# Minibinder interface on protease synthase and sporulation negative regulatory protein PAI 1

## The target and its site

The target is protease synthase and sporulation negative regulatory protein PAI 1, from Bacillota. The sequence shown may be one domain of it.

Target sequence: MEKIEIKKMTVSDAELLQTISIETYRDTFGAYNSEELMRIYLDEAYEINKLMKELQNEQSEFYWAMVDGEIAGYLKLNVDQAQSEKMGDHFLEIERIYVRSAFKANGIGSTLMALAIQRAQEQQKEAIWLGVWEHNHPALRFYKKHGFSHHSEHIFYMGDDAQTDYIFVKKINGGEMNE

The binder is a small helical protein of 72 residues. Both the structures and the effects on binding described here are computed, and none has been tested by experiment.

Starting binder sequence: MRLSERERRRVEELLARVERGDPDVKPDFLELVEEFAGKYIPTIIAAPIYRAVRRGDPASLFRRVLEEILRQ

The predicted pose of the binder on its target:
Amino acid sequence: MEKIEIKKMTVSDAELLQTISIETYRDTFGAYNSEELMRIYLDEAYEINKLMKELQNEQSEFYWAMVDGEIAGYLKLNVDQAQSEKMGDHFLEIERIYVRSAFKANGIGSTLMALAIQRAQEQQKEAIWLGVWEHNHPALRFYKKHGFSHHSEHIFYMGDDAQTDYIFVKKINGGEMNE
Amino acid sequence: MRLSERERRRVEELLARVERGDPDVKPDFLELVEEFAGKYIPTIIAAPIYRAVRRGDPASLFRRVLEEILRQ
Repeated sequence: MEKIEIKKMTVSDAELLQTISIETYRDTFGAYNSEELMRIYLDEAYEINKLMKELQNEQSEFYWAMVDGEIAGYLKLNVDQAQSEKMGDHFLEIERIYVRSAFKANGIGSTLMALAIQRAQEQQKEAIWLGVWEHNHPALRFYKKHGFSHHSEHIFYMGDDAQTDYIFVKKINGGEMNE
Repeated sequence: MRLSERERRRVEELLARVERGDPDVKPDFLELVEEFAGKYIPTIIAAPIYRAVRRGDPASLFRRVLEEILRQ
């Protein structure tokens, strides 16, 4: 079994995070006809000063998963005001969970998920949530395997096509609400 | 694929509002992304752009996207 090491990122990881984040996006969504619009989006989404601010935000946590000194994947967790949706103080968000293609089948995804659950428990959160596009079937299978289920959704239209982003939730033990 | 005359004027008008800093641009930009998806903005990139704008990303994204659409 290969040993997986977890390393928390600091602001000094910003350039490497930028590189890996862009790779992640392109690997996940593949080729398309408008490279210029892709470049515009990626330039804005992973702009270096933005990433540096995010790495310094105390309400966000970034982790590398390492195998034999190589980056195998990464994880971004948010709480409180850093969350990408207004889910409330009792939630922890997995905003990004990624395994590099060369390291699939090494248990990286499950290791990063276990880390997210651990961090939610340590912060006494009642649930973990994430957003997932309705057609990201590998991700949907992975999240359902780990006990996530449909909570709510955002529907927006792409021309005549309705696109659905699911919000999936996993309840953390002991999170009973009197509401 | 080319913008119609009406579509071009709509994009140019919205771009001018972005450049002036008009406060109501965001909903109109999101509506345009939805309408142009699969036509002038590939569907695979339209959704990330929509999400980025919903999260409050900087106005430079609005301007750059509109400028690129006009170059088509």

The site on the target has two main parts. One is a helical surface where greasy and aromatic residues (Tyr25, Leu37, Met38, Ile40, Tyr41) sit among acidic ones (Glu36, Asp43, Glu44). The other is a strand region with Trp133, His154, Phe156, Tyr157, Met158 and Asp165. In the starting model, the binder's helix 3 lies between these parts, its helix 4 runs along the acidic helical surface, and Glu34 on its helix 2 reaches the target's Tyr157 and Gly159.

## Helix 4 over Leu37 and Ile40

The first candidate carries the mutation valine 65 to threonine, on the binder's helix 4. It ranks better than the starting design and becomes the parent sequence. The contacts do not readily explain this. Valine 65 packs against the target's Leu37, while threonine only grazes Leu37 and Ile40. Elsewhere, the binder's Arg54 gains a hydrogen bond to the target's His154, which may contribute.

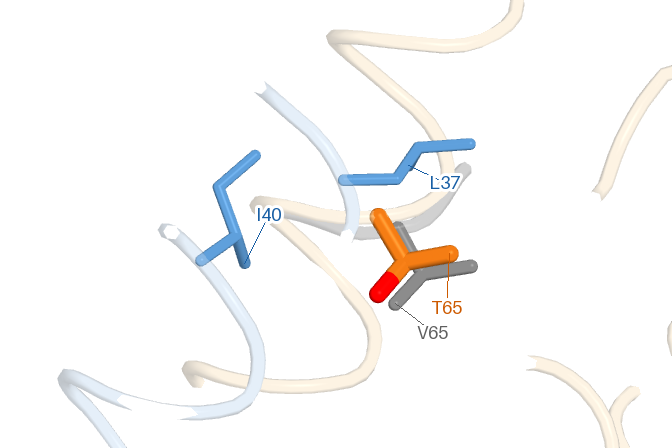
Valine 65 to threonine, with the old side chain in gray, the new one in orange and the target's Leu37 and Ile40 in blue. The close-ups each come from a single predicted structure, whose polar contacts are dashed; only those that persist from model to model count as bonds in the text.

## Helix 3 beside the target's tyrosines

Another candidate changes proline 48 to isoleucine, in the middle of helix 3. Its predicted affinity decreases, so the parent sequence stays as it is. The proline rests on the target's Tyr41; the isoleucine touches Tyr25, Phe29 and Tyr41. Against that gain, the binder's Glu34 loses its packing on the target's Tyr157 and its side chain's hydrogen bond to that residue's backbone, and the binder's Ile49 comes away from Tyr41. The added local contact perhaps does not make up for what is lost around it.

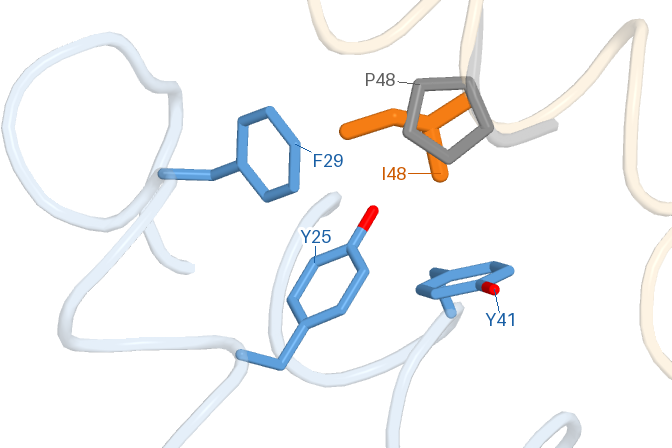
Proline 48 to isoleucine, with the target's Tyr25, Phe29 and Tyr41.

The next candidate combines proline 48 to isoleucine with isoleucine 45 to valine, one helical turn earlier. This pair is predicted to bind better than the parent sequence and replaces it. Isoleucine 48 now meets the target's Met38 as well as Tyr25, Phe29 and Tyr41. Valine 45 keeps Leu37, gives up Met38 and picks up Tyr32. The hydrogen bond from Glu34 is lost here too, so that loss alone cannot decide the ranking. One inference is that the smaller valine leaves room for isoleucine 48 to settle, but isoleucine 45 to valine is never modeled alone.

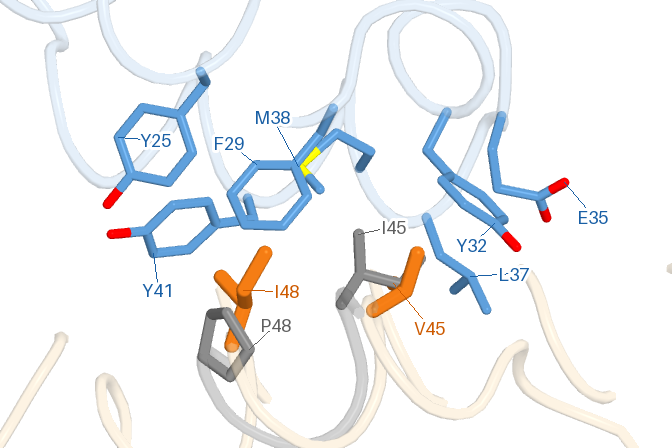
Isoleucine 45 to valine and proline 48 to isoleucine, with the target's Tyr25, Phe29, Tyr32, Glu35, Leu37, Met38 and Tyr41.

## Helix 4 along the acidic surface

Leucine 61 to isoleucine, near the start of helix 4, gives a candidate that ranks far worse; the parent sequence is kept. Leucine 61 packs on the target's Ile40 and Glu44, whereas the model with isoleucine does not settle into a reliable binding position. The two side chains are equally greasy and the same size, so the difference probably lies in their shape, with isoleucine branching closer to the backbone.

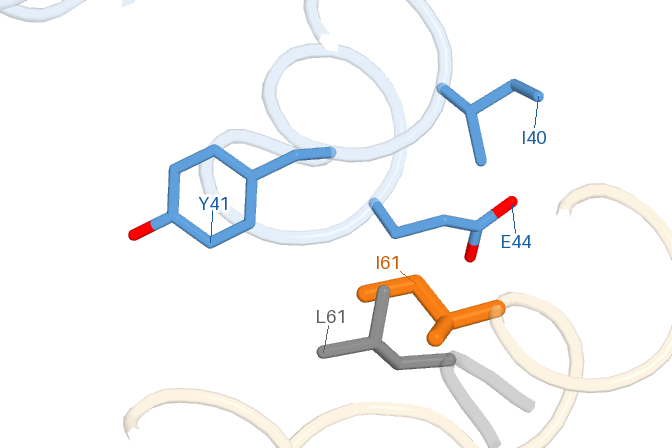
Leucine 61 to isoleucine, with the target's Ile40, Tyr41 and Glu44.

Position 65 changes again in a candidate with threonine 65 to isoleucine. It ranks better and becomes the new parent sequence. Where threonine makes only slight contact, isoleucine packs firmly on the target's Leu37 and Ile40, and the neighboring Arg64 of the binder now packs on Glu44. A larger, greasier side chain plausibly suits these two nonpolar residues, though this does not explain why threonine outranks valine.

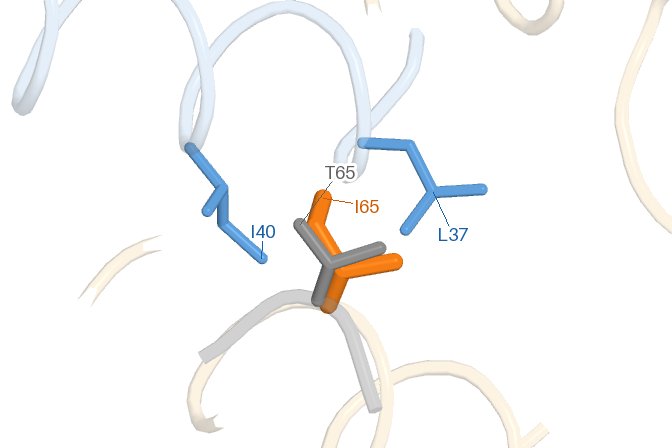
Threonine 65 to isoleucine, with the target's Leu37 and Ile40.

The following candidate carries two mutations, threonine 43 to tyrosine on helix 3 and arginine 64 to isoleucine on helix 4. Its predicted affinity decreases sharply, and it is set aside. In the parent sequence, threonine 43 packs on the target's Met158, while arginine 64 packs on Ile40 and forms salt bridges with Asp43 and Glu44. The double mutant has no dependable modeled pose. Isoleucine carries no charge to pair with the two acids, a likely handicap, but this candidate cannot show which mutation does the harm.

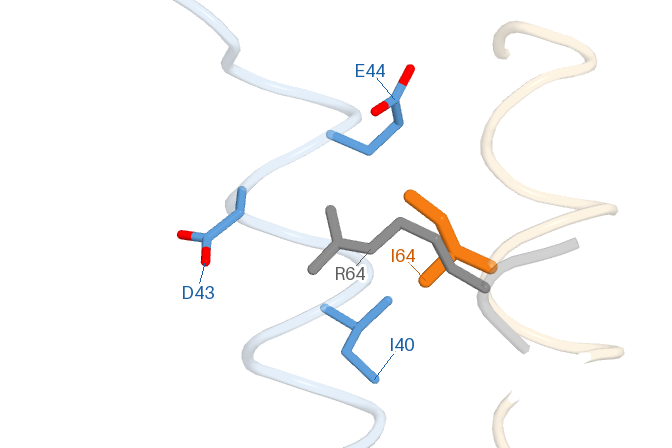
Arginine 64 to isoleucine, with the target's Ile40, Asp43 and Glu44.

## From the loop at Leu37 to the strands at Met158

Isoleucine 41 to valine, in the loop before helix 3, is predicted to bind worse, and the parent sequence carries on unchanged. Both side chains pack on the target's Leu37. Valine is slightly smaller, so it may simply cover less of that leucine.

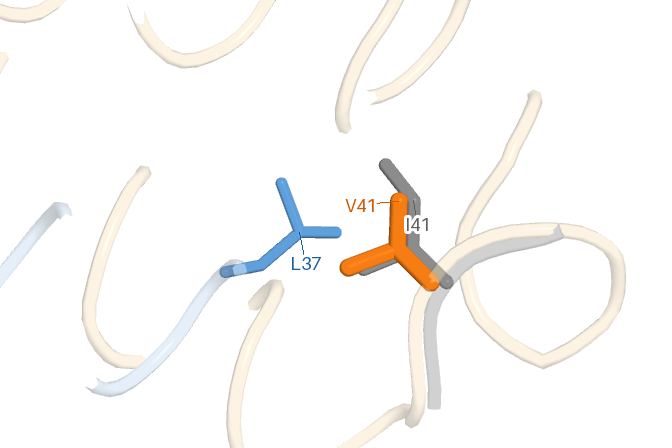
Isoleucine 41 to valine, with the target's Leu37.

A candidate with threonine 43 to tryptophan ranks far worse and is not carried forward. The small threonine rests against the target's Met158; with tryptophan, the model finds no trustworthy placement. The likely problem is bulk: tryptophan is much larger than the side chain it replaces.

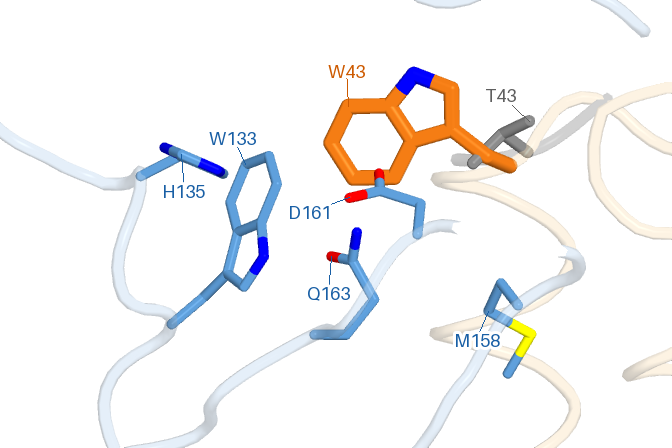
Threonine 43 to tryptophan, with the target's Trp133, His135, Met158, Asp161 and Gln163.

Alanine 47 to isoleucine, on the same helix, also brings a large drop in predicted affinity, leaving the parent sequence in place. This happens despite a richer set of local contacts: alanine touches the target's Met158, while isoleucine reaches Trp133, Phe156, Met158 and Gln163. Around it, however, the binder's Glu34 and Thr43 both lose Met158, and its Arg51 loses Phe156. The larger side chain probably disturbs the fit of its neighbors.

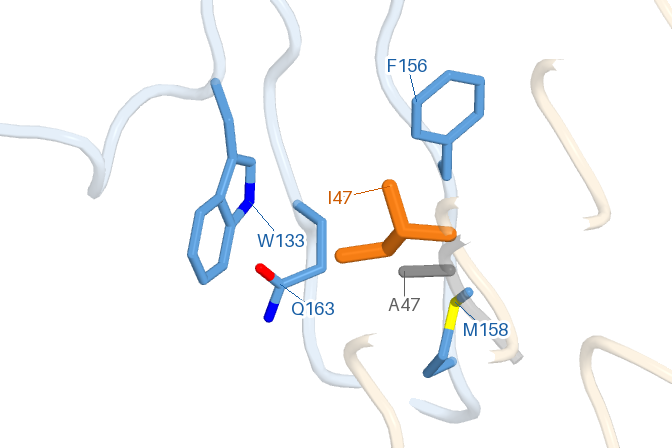
Alanine 47 to isoleucine, with the target's Trp133, Phe156, Met158 and Gln163.

## Charged residues around the edge

With arginine 55 to lysine, at the end of helix 3, the candidate ranks about the same, and the parent sequence is retained. Arginine only skims the target's Ser84, while lysine packs on it. Nearby, the binder's Arg54 gains a hydrogen bond to His154 but loses its salt bridge with Asp165. The positive charge at position 55 is preserved, which may be why so little changes.

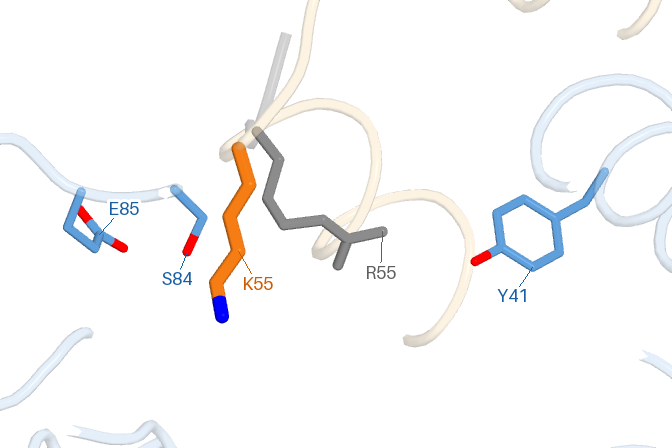
Arginine 55 to lysine, with the target's Tyr41, Ser84 and Glu85.

The next candidate pairs glutamate 34 to arginine on helix 2 with leucine 61 to valine on helix 4. It is predicted to bind far worse and goes no further. Arginine 34 keeps its predecessor's packing on the target's Tyr157 and Met158, along with the backbone-to-backbone hydrogen bond to Gly159. Valine 61 still touches Glu44 but no longer Ile40, plausibly because it is shorter than leucine. The binder also loses contacts from Thr43 to Met158 and from Val45 to Tyr32, and the salt bridge from Arg54 to Asp165. The separate effect of reversing the charge at position 34 remains unknown.

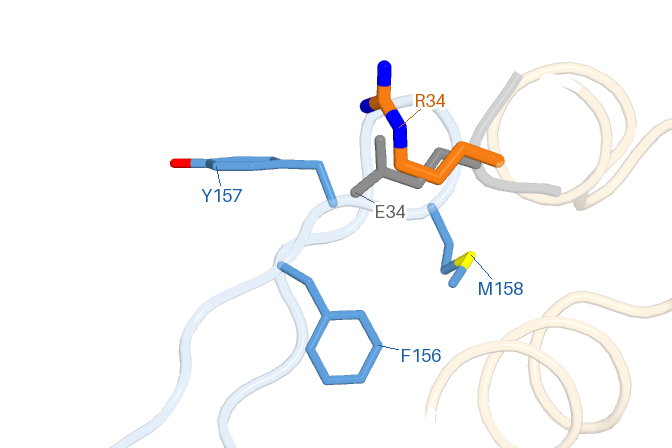
Glutamate 34 to arginine, with the target's Phe156, Tyr157 and Met158.

Glutamate 68 to valine, farther along helix 4, ranks far worse, so the parent sequence stands. Glutamate 68 sits close to the target's Glu36, a like charge, yet packs on Glu36, Leu37 and Ile40. Valine removes the repulsion but loses Ile40. The binder's Arg71 gains a salt bridge with Glu36, while its Pro42 loses Tyr32 and Glu35, and its Arg64 no longer packs on Glu44. These mixed changes do not account for so large a drop.

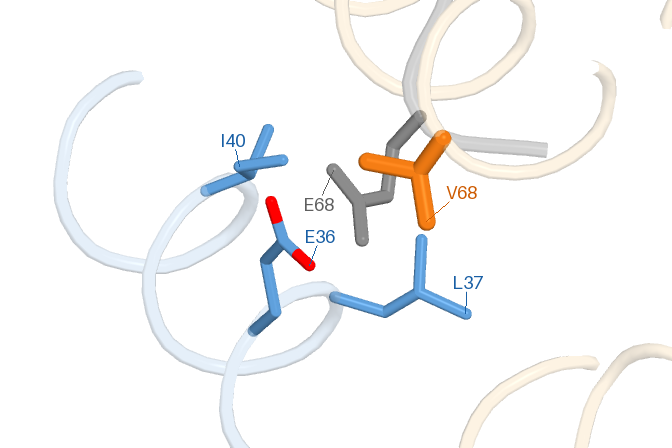
Glutamate 68 to valine, with the target's Glu36, Leu37 and Ile40.

## The start of helix 3 and the loop before helix 4

One candidate joins isoleucine 44 to proline, at the start of helix 3, with aspartate 57 to leucine, in the loop before helix 4. Its predicted affinity increases, and it becomes the parent sequence. Proline 44 keeps the isoleucine's contacts with the target's Phe29 and Tyr32. Aspartate 57 only brushes Tyr41 and Lys50, whereas leucine packs on both and on Ala45. The nonpolar leucine probably suits Tyr41 and Ala45 better than a charged side chain does, although the two mutations are not separated.

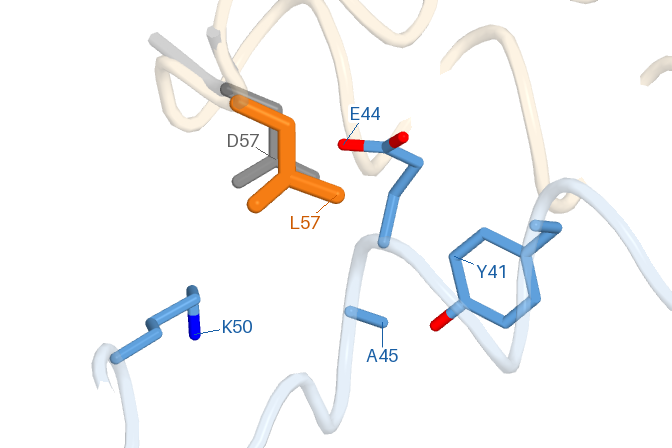
Aspartate 57 to leucine, with the target's Tyr41, Glu44, Ala45 and Lys50.

## Between Met158 and Glu44

Alanine 37 to glutamate, in the loop after helix 2, lowers the predicted affinity by a wide margin, and the parent sequence remains. Alanine 37 packs on the target's Met158; the glutamate version yields no reliable pose. A larger, charged side chain is likely a poor match for the nonpolar methionine.

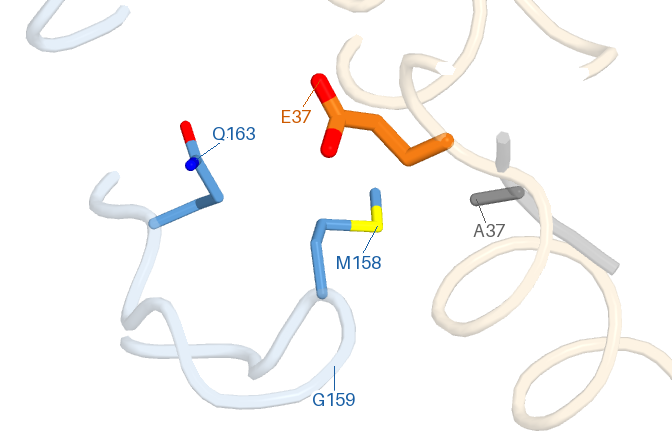
Alanine 37 to glutamate, with the target's Met158, Gly159 and Gln163.

In another candidate, leucine 61 to asparagine ranks far worse and is dropped. Leucine packs on the target's Ile40 and Glu44, but asparagine only just meets Glu44. The binder's Leu57 also loses Tyr41, and its Ser60 loses a hydrogen bond to Glu44. Asparagine is polar and a weak substitute for leucine against Ile40, which probably contributes.

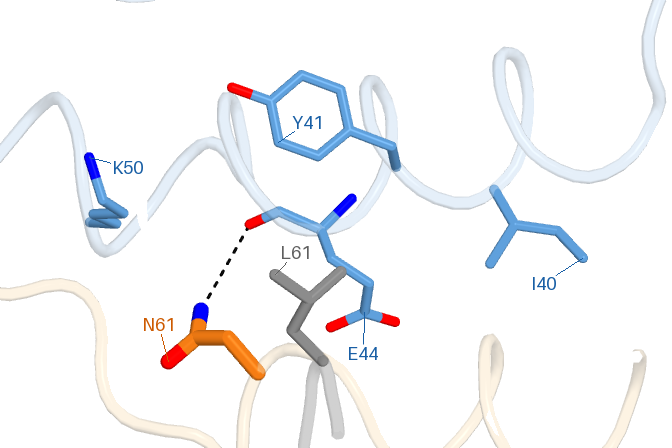
Leucine 61 to asparagine, with the target's Ile40, Tyr41, Glu44 and Lys50.

## Tyrosines and acids on the helical surface

A candidate with isoleucine 48 to phenylalanine and proline 58 to tyrosine is predicted to bind worse, and the parent sequence is kept. Phenylalanine 48 still packs on the target's Tyr25, Phe29 and Tyr41 but loses Met38. Proline 58 barely meets Glu44, and tyrosine 58 makes no lasting contact with the target. Meanwhile, the binder's Arg54 trades its salt bridge with Asp165 for one with Glu85, and its Leu57 loses Tyr41. Phenylalanine's bulk may fit less well, but the pair leaves the cause open.

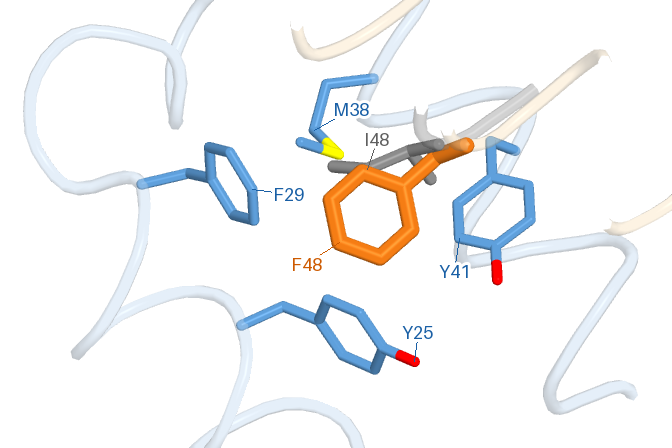
Isoleucine 48 to phenylalanine, with the target's Tyr25, Phe29, Met38 and Tyr41.

Arginine 64 to tyrosine, on helix 4, ranks far worse and leaves the parent sequence unchanged. The arginine lies near a like charge, the target's Arg39, but also packs on Ile40 and forms salt bridges with Asp43 and Glu44. With tyrosine, no convincing pose emerges. The loss of a positive charge facing two acids is the likeliest reason.

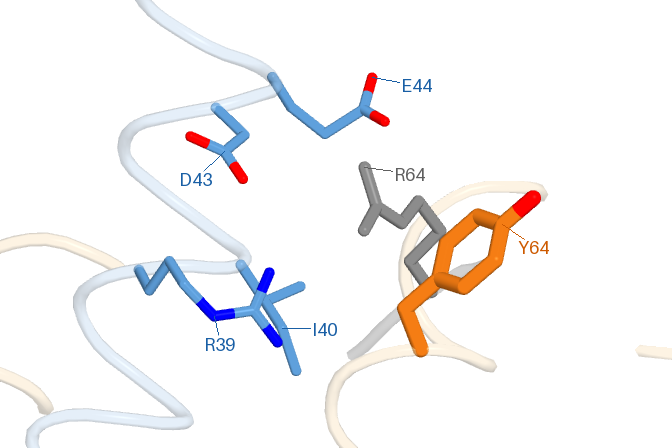
Arginine 64 to tyrosine, with the target's Arg39, Ile40, Asp43 and Glu44.

## The loop and helix 4 together

The next candidate combines leucine 57 to asparagine with leucine 61 to proline. Its predicted affinity falls steeply, and it does not replace the parent sequence. Asparagine 57 gives up the target's Tyr41, Ala45 and Lys50, and its side chain forms a hydrogen bond to the backbone of Ala82 instead. Proline 61 keeps Glu44 but loses Ile40. The binder's Ser60 loses its hydrogen bond to Glu44, and its Arg54 switches from Asp165 to Glu85. Proline tends to disrupt helices, which may add to the damage, but the two effects cannot be told apart.

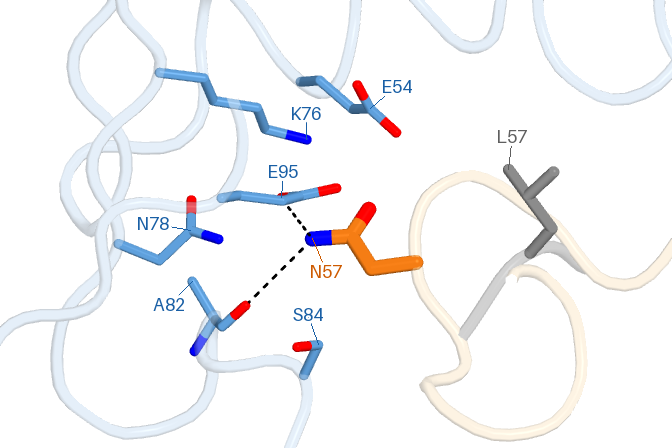
Leucine 57 to asparagine, with the old binder laid onto the new pose and the target's Glu54, Lys76, Asn78, Ala82, Ser84 and Glu95.

## The final sequence

The best design overall is the parent sequence that gained proline 44 and leucine 57. It also carries valine 45, isoleucine 48 and isoleucine 65, and it ranks far better than the starting design by prediction.

Final binder sequence: MRLSERERRRVEELLARVERGDPDVKPDFLELVEEFAGKYIPTPVAAIIYRAVRRGLPASLFRRILEEILRQ

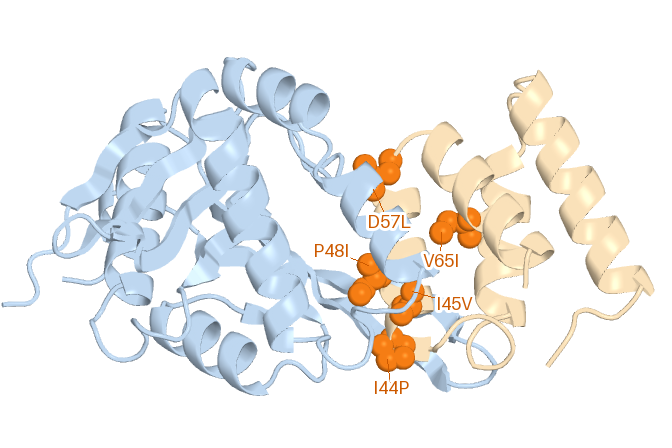
The whole final complex, with the target in pale blue, the binder in pale orange and the side chains that differ from the start as orange spheres.

## What this target wants from a binder

On the target's helical surface, the predictions favor nonpolar side chains of the right shape. Leucine 61 is the clearest case: isoleucine and asparagine each do far worse alone, and valine and proline do so in pairs. At position 65, facing Leu37 and Ile40, isoleucine ranks above threonine, and threonine above valine, so greasiness alone is not the rule. Isoleucine 41 is modestly preferred to valine against Leu37.

Among the target's Tyr25, Phe29, Met38 and Tyr41, isoleucine 48 is favored together with valine 45, but not with isoleucine 45. Leucine 57 looks useful beside Tyr41 and Ala45, though its gain is shared with proline 44.

Charge matters where the target is acidic. Arginine 64, opposite Asp43 and Glu44, is worth keeping: tyrosine alone is predicted to do far worse, as is isoleucine in a pair. At position 55, arginine and lysine are nearly interchangeable. Glutamate 68 is favored over valine despite the nearby Glu36, for reasons the contacts leave unclear.

Near the target's Met158, small side chains are preferred: alanine 37, threonine 43 and alanine 47. Predictions there advise against the bulk of tryptophan 43 or isoleucine 47, and against the larger, charged glutamate 37. More contact at one residue does not guarantee a better design if its neighbors lose theirs.